Student: The target is a DUF721 domain-containing protein from Acidihalobacter: MRKINSFLPTELLAQASRYDVITQLLRASLPERLAQHAWYGGTLGEHIIVITDSGNWVTPLRFEQASILAHLRNEAGINAVRISIKVSPDPIPSER

The starting nanobody, numbered sequentially, is: QVQLVESGGGSVQPGESLRLSCQASGRLSSIPVGAWYRQAPGKQRELVARILSHGLAHYGDSAWGRFTISRDNTRNTVYLQMTSLNVEDTAVYYCNGLIRDLDYGGRIVNYWGRGTQVTVSS

Here is the predicted structure of the unmutated complex.
């Protein structure tokens, strides 16, 4: 009945949380195998919080710090000087 | 609003090549990340490749060594060159982009294309 043959409002796409968009930017700066284990956890002071699902990824993620910081500064305007890595076996609730 | 439109899909025989194109149209200022995903029947969507605004690329396992992602920022277009195709490459290929959308105040919005079919059969 209420068919819209033109574009739907992009509200569905714009409802992606800012954290989800920044997670996607973060992952884009990483090799795919590592990207699957990284989530943006926000900023605390001058640190970007990177959440991972296993301690196995802490050292590889630390190695990528410069790439992560540069990409998020350039594309998301996040001005941080360091990443802080937190391990959480269930890093993102499925509901979001 | 931005739209992503794929082209270049089709049917080919094993060993042949295809080049997919994805053009972003609408009011955008940049494409921080462009990507190609694919989904074969009965399988989950998987990353084929992604490329950053300055050209750095990352590849999924399925594309390794056979596919090349590239971009033309002046045409707002992302390409996927596929070579040495085999039957396991049969899938719908989706363009994906993190795009700075001027209709949303320059916020980065995640867009998906409608997909283009690639069929490899002898």
């Amino acid at each position: 009945m209420r068919k819209i043959n033109s574009f739907l409002p992009t509200e569905l796409l714009a409802q992606a949380s800012r954290y989800d968009v920044i997670t996607q930017l973060l992952r884009a700066s990483l090799p795919e195998r590592l990207a699957q284990h990284a989530w943006y956890g926000g900023t605390l002071g001058e640190h970007i919080i990177v959440i991972t699902d296993s301690g196995n990824w802490v050292t590889p993620l630390r190695f990528e710090q410069a790439s992560i910081l540069a990409h998020l500064r350039n594309e998301a305007g996040i001005n941080a000087v360091r990443i802080s890595i937190k391990v959480s076996p269930d890093p993102i609730p499925s509901e979001r | 609003q931005v739209q992503l439109v794929e082209s270049g899909g089709g049917s080919v025989q094993p060993g042949e090549s295809l080049r997919l194109s994805c053009q972003a149209s609408g009011r955008l200022s940049s494409i921080p990340v462009g990507a190609w995903y694919r989904q074969a029947p009965g399988k989950q969507r998987e990353l084929v490749a992604r490329i950053l605004s300055h050209g750095l690329a990352h590849y999924g396992d399925s594309a390794w060594g056979r596919f090349t992602i590239s971009r033309d920022n002046t045409r707002n277009t992302v390409y996927l060159q596929m070579t040495s195709l085999n039957v396991e490459d049969t899938a719908v290929y989706y363009c994906n982009g993190l795009i700075r959308d001027l209709d949303y105040g320059g916020r980065i919005v995640n867009y998906w294309g409608r997909g283009t079919q690639v069929t490899v059969s002898s």

All structures and outcomes here are computed, not measured.

What's the likely effect of Val33→Arg/Leu98→Tyr?

Tutor: Likely a large loss in binding, so the starting design remains the current lead. Its Val33 in CDR1 rests on target Ala28, and Leu98 in CDR3 on target Gln24 and Leu25. The variant has no reliable pose. Bulkier side chains may crowd this helix, though neither mutation can be singled out.

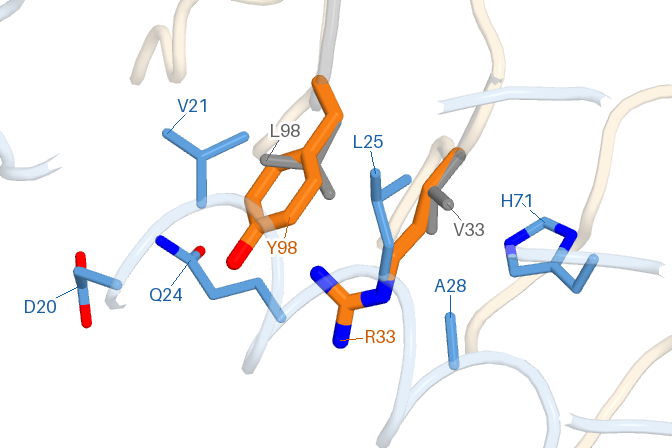
Val33→Arg/Leu98→Tyr overlaid on the earlier pose near target Gln24, Leu25 and Ala28, with old side chains gray, new ones orange and target residues blue. Each close-up shows one of several predicted models, with close polar atoms joined by dashes; some don't hold up in repeat predictions, and the text doesn't count them.

Student: How does Leu52→Arg/Arg107→His rank against the current lead?

Tutor: It is predicted to bind more strongly and becomes the lead. In CDR2, Arg52 keeps leucine's packing on target Ala28 and His71 and adds a hydrogen bond to His71. The binder's Asn110 gains one to target Asp20, while its Arg50 loses one to target Arg27's backbone. CDR3 position 107 has no steady contact either way, so Arg52 is the likelier contributor.

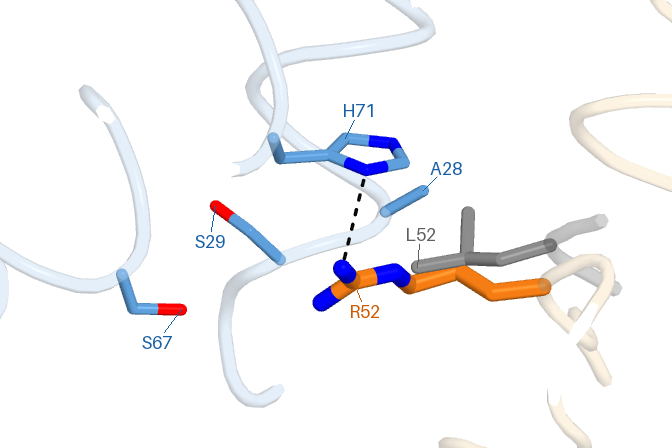
Leu52→Arg beside target Ala28 and His71.

Student: Is Arg52→Ser/Ile108→Met better, worse or the same?

Tutor: Worse, by prediction, so both are dropped. Met108 in CDR3 covers target Val21 and Leu25 as isoleucine does, but Ser52 gives up arginine's contacts with target Ala28 and His71. Serine is probably too short, though methionine may share the blame.

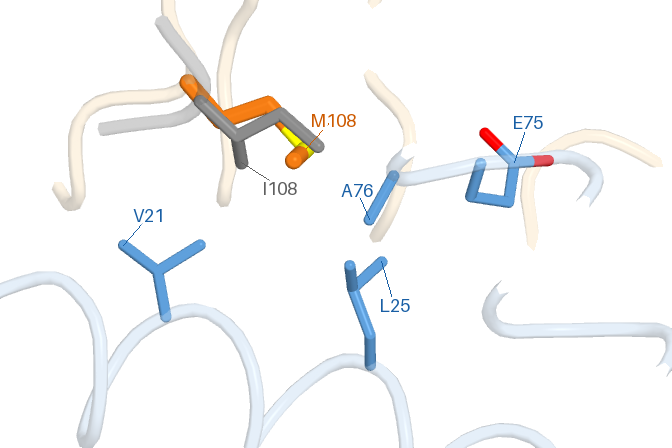
Ile108→Met near target Val21 and Leu25.

Student: True or false: Tyr104→Phe/Ile108→Thr would cost some binding.

Tutor: True, a large loss is predicted, and the lead stands. Neither CDR3 residue at 104 touches the target steadily. Thr108 keeps target Val21 but loses Leu25, suggesting that a smaller, more polar side chain covers this hydrophobic patch poorly.

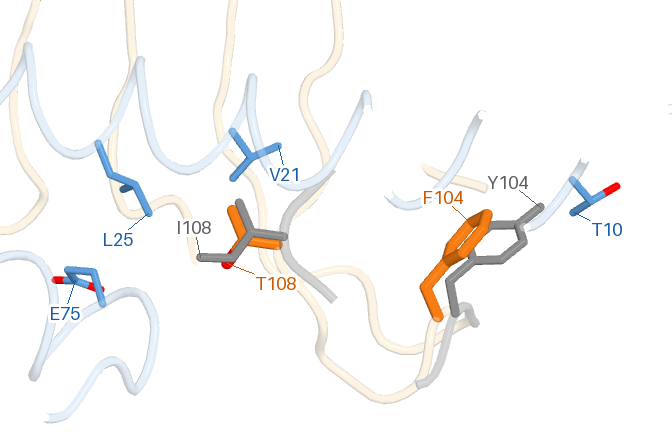
Tyr104→Phe/Ile108→Thr with target Val21 and Leu25.

Student: What should we expect from Ser53→Arg/Leu98→Val?

Tutor: Likely a gain in binding, and both mutations carry forward. Ser53 in CDR2 only grazes target Glu75, whereas arginine forms a salt bridge with it, as the binder's Arg100 loses its own. Val98 preserves the packing on target Gln24 and Leu25, and the binder's Val33 now reaches Leu25 too. Either mutation could be responsible.

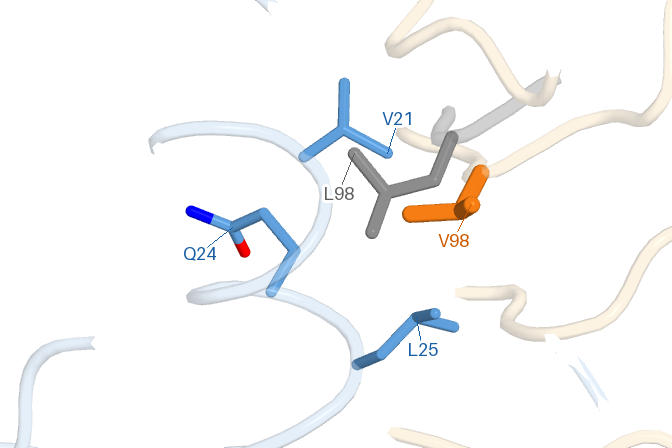
Leu98→Val against target Val21, Gln24 and Leu25.

Student: Which binds more strongly, His58→Arg/Asn110→Asp or the current lead?

Tutor: The lead, in the prediction, so it stays. His58 in CDR2 packs on target Leu30 and Pro31 and hydrogen-bonds to Leu30's backbone; arginine retains only Pro31. CDR3 position 110 brushes target Val21 and Gln24 before, and only Val21 after. The lost loop contacts may matter, as may placing an acid near target Asp20.

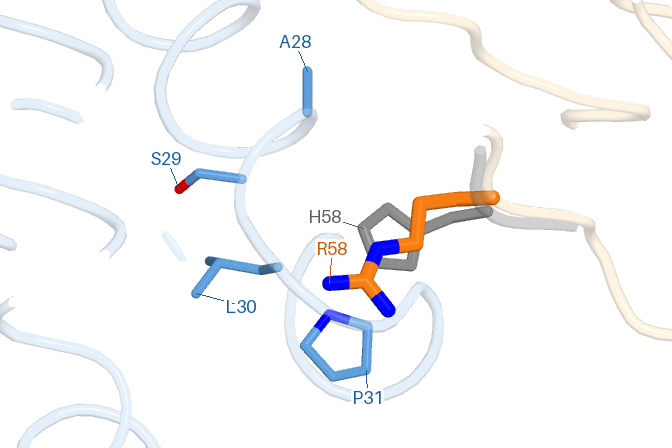
His58→Arg beside target Leu30 and Pro31.

Student: Does Arg52→Leu/Arg53→Ser come out better, worse or the same?

Tutor: Far worse in the model, and it is discarded. Restoring these starting residues removes the arginine lying on target Ala28 and His71 and the one paired with target Glu75, and no dependable pose emerges. So Val98 and His107 apparently cannot sustain the binder's gains alone.

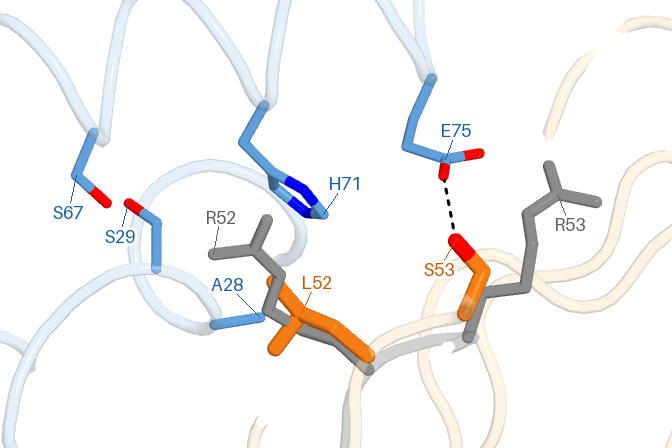
Arg52→Leu/Arg53→Ser near target Ala28, His71 and Glu75.

Student: True or false: Val98→Met would weaken binding.

Tutor: True, the predicted loss is large, so valine stays. Methionine adds target Val21 to valine's contacts with Gln24 and Leu25, but the binder's Val33 loses Leu25. A longer side chain may disturb its neighbours' fit, so touching more residues need not help.

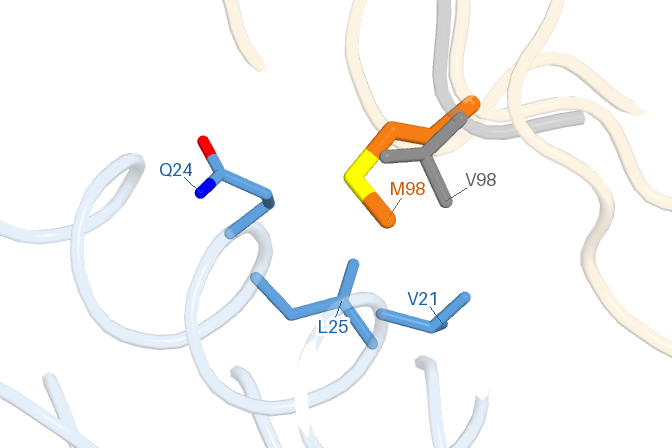
Val98→Met against target Val21, Gln24 and Leu25.

Student: What's the likely effect of His58→Leu?

Tutor: Likely a loss in binding, so histidine stays. Leucine touches target Ala28 instead of Leu30 and Pro31, and its side chain cannot hydrogen-bond to Leu30's backbone. The binder's Val33 also leaves target Leu25. This loop seems to suit a ring that both packs and donates a hydrogen bond.

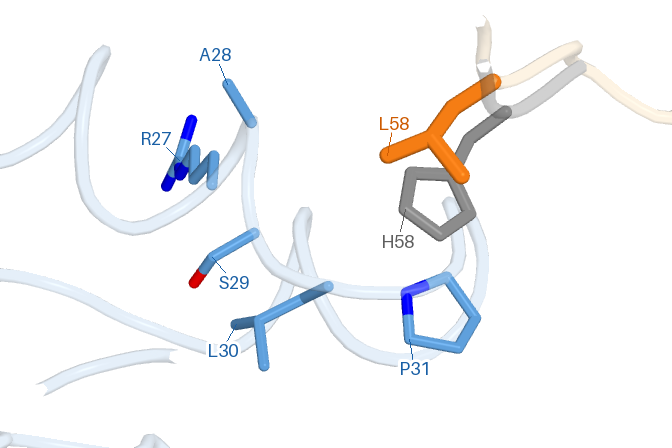
His58→Leu near target Ala28, Leu30 and Pro31.

Student: Where does Val33→Ala/Tyr59→Thr rank against the current lead?

Tutor: The lead is predicted to bind far more strongly and is kept. Its Val33 sits on target Leu25 and Ala28, while Tyr59 in CDR2 just skims target Glu32. The variant cannot be placed with confidence. Alanine may leave a hydrophobic gap, or tyrosine may be needed to support the binder's fold.

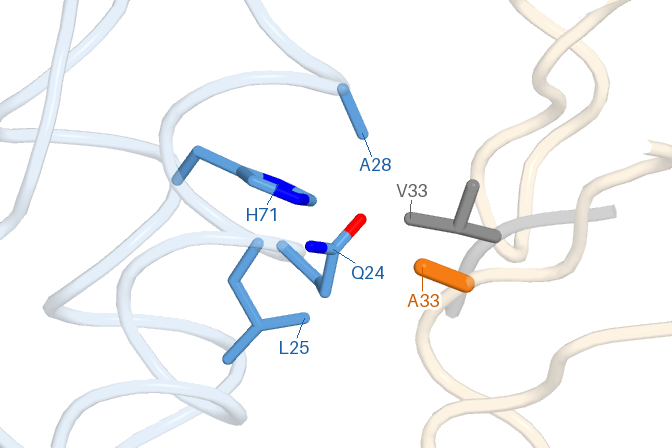
Val33→Ala near target Leu25 and Ala28.

Student: Is His54→Asp better, worse or the same?

Tutor: Better, by prediction, making it the new lead. Neither residue at this CDR2 position contacts the target steadily, so direct contacts don't explain it. However, the binder's Arg52 gains a hydrogen bond to target Ser29, and its His58 now packs there. Aspartate might help arrange this positively charged loop.

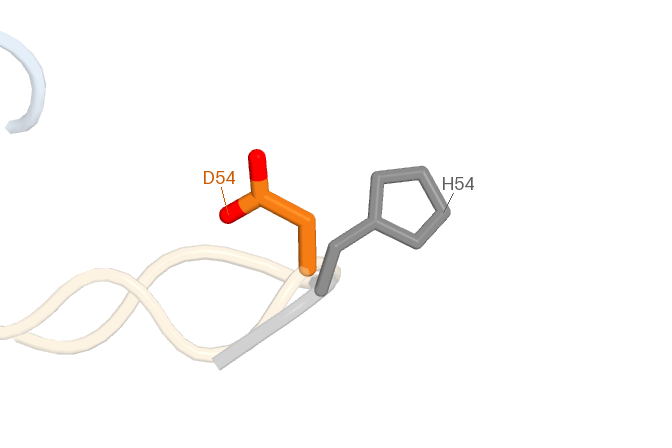
His54→Asp, with no target residue close enough to draw.

Student: True or false: Arg52→Leu/His58→Arg would give up some binding.

Tutor: True, a great deal in the model, so neither is kept. Leu52 still packs on target Ala28 and His71 but loses the Ser29 hydrogen bond. Arg58 touches target Leu30 and Pro31, without histidine's Ser29 packing or its bonds to the Ala28 and Leu30 backbone. The binder's Asn110 also loses target Asp20. Much of the packing survives, which points to the missing hydrogen bonds.

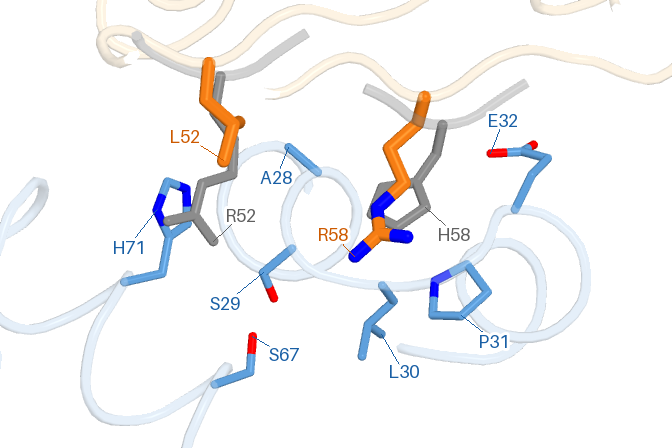
Arg52→Leu/His58→Arg around target Ala28, Ser29, Leu30, Pro31 and His71.

Student: What is Asn110→His likely to do?

Tutor: Likely reduce binding, so asparagine stays. Histidine keeps the hydrogen bond to target Asp20 and adds packing on Gln24, while the binder's Arg52 gains a bond to target Ser67. These contacts don't account for the loss.

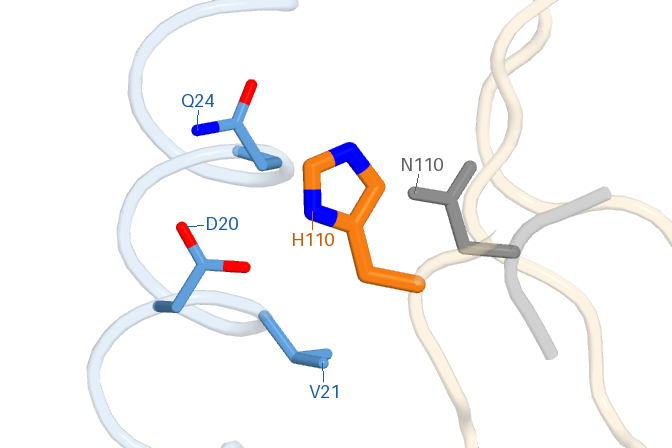
Asn110→His beside target Asp20 and Gln24.

Student: Rank Arg52→Glu against the current lead.

Tutor: The lead is predicted to be far stronger and holds its place. Arginine packs on target Ala28 and His71 and bonds to Ser29; with glutamate there is no trustworthy pose. A shorter, negative side chain may be unwelcome with target Glu75 nearby.

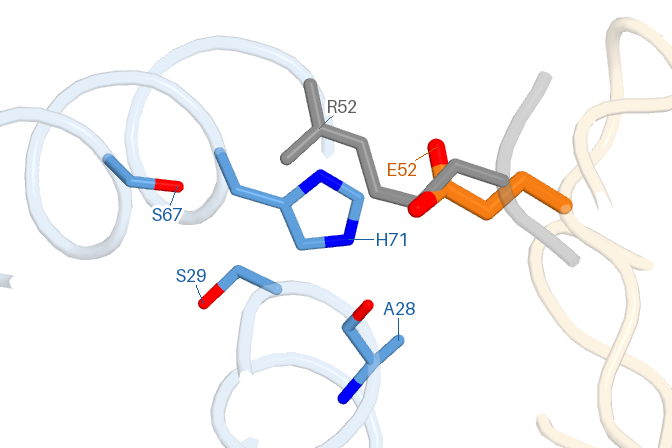
Arg52→Glu near target Ala28, Ser29 and His71.

Student: Is Arg50→Phe better, worse or the same?

Tutor: Far worse, as modelled, and it is set aside. Arg50 in CDR2 packs on target Arg27 and Ala28 and forms a salt bridge with Glu32. Phenylalanine keeps only Ala28. The binder's framework Leu47 also loses target Glu32, its Val33 loses target Leu25, and its Arg52 loses target Ser29. The salt bridge seems well worth having a positive charge close to Arg27.

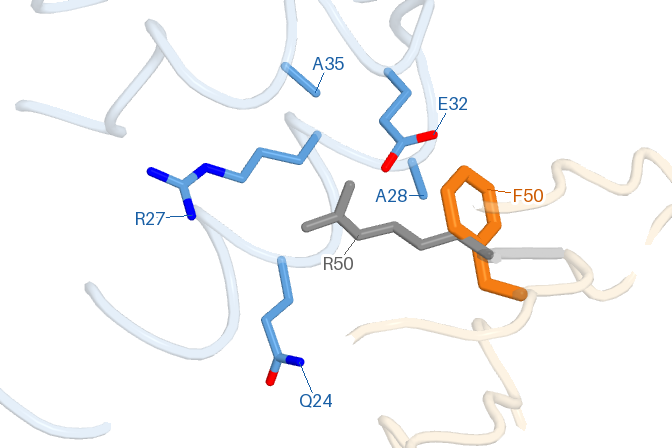
Arg50→Phe near target Arg27, Ala28 and Glu32.

Student: True or false: Arg52→Val would cost binding.

Tutor: True, a large loss is predicted, so arginine stays. Valine still touches target Ala28 and His71 but cannot bond to Ser29. The binder's Arg50 also loses its packing on target Arg27, and its Asn110 the bond to target Asp20. Hydrophobic contact alone appears insufficient at 52.

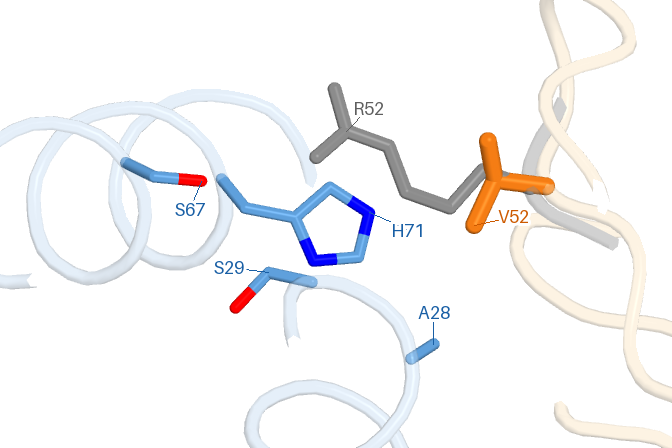
Arg52→Val beside target Ala28, Ser29 and His71.

Student: What's the likely effect of Arg52→Gly/Arg100→Pro?

Tutor: Likely a large loss, leaving the lead unchanged. No convincing pose is found. Glycine has no side chain to offer target Ala28, Ser29 or His71. Proline removes the arginine that bonds to target Glu75's backbone and could reshape CDR3. Their effects can't be separated.

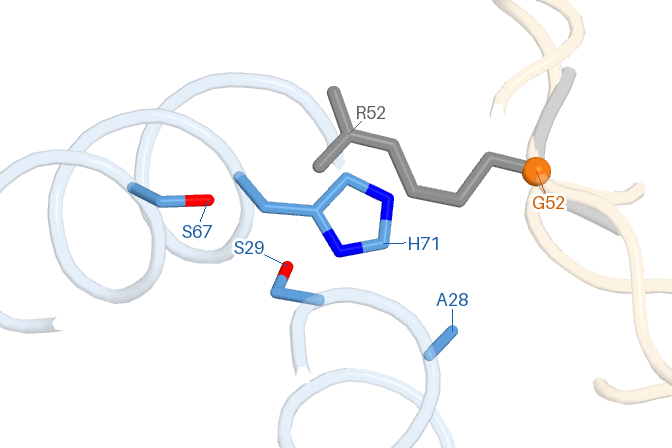
Arg52→Gly overlaid on the earlier pose near target Ala28, Ser29 and His71.

Student: Which design is best overall?

Tutor: The one carrying Leu52→Arg/Ser53→Arg/His54→Asp/Leu98→Val/Arg107→His. It has a confidently modelled interface and is predicted to bind far better than the start: QVQLVESGGGSVQPGESLRLSCQASGRLSSIPVGAWYRQAPGKQRELVARIRRDGLAHYGDSAWGRFTISRDNTRNTVYLQMTSLNVEDTAVYYCNGVIRDLDYGGHIVNYWGRGTQVTVSS

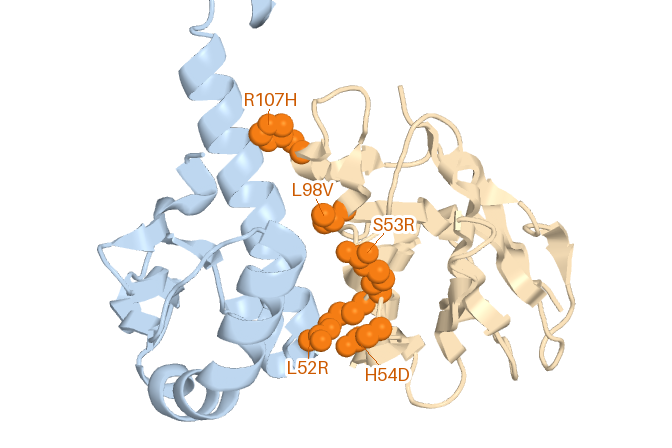
The final complex, with the target pale blue, the binder pale orange and side chains that differ from the start as orange spheres.

Student: What does this target want from a binder?

Tutor: The predictions favor hydrophobic cover for target Val21, Leu25 and Ala28, supplied by the binder's Val33, Val98 and Ile108, with polar contacts around it. They favor binder arginines at 50 for target Glu32, at 52 for target Ser29 and His71, and at 53 and 100 for target Glu75, though those last two are never changed alone. The binder's His58 suits the backbone around target Leu30, its Asn110 suits target Asp20, and its Asp54 seems to help indirectly.

They disfavor replacing Arg50 or His58 with hydrophobic residues, putting a short or acidic side chain at 52, and lengthening Val98. With less certainty, since these come from paired mutations, they also disfavor resizing Val33 or making Ile108 small and polar.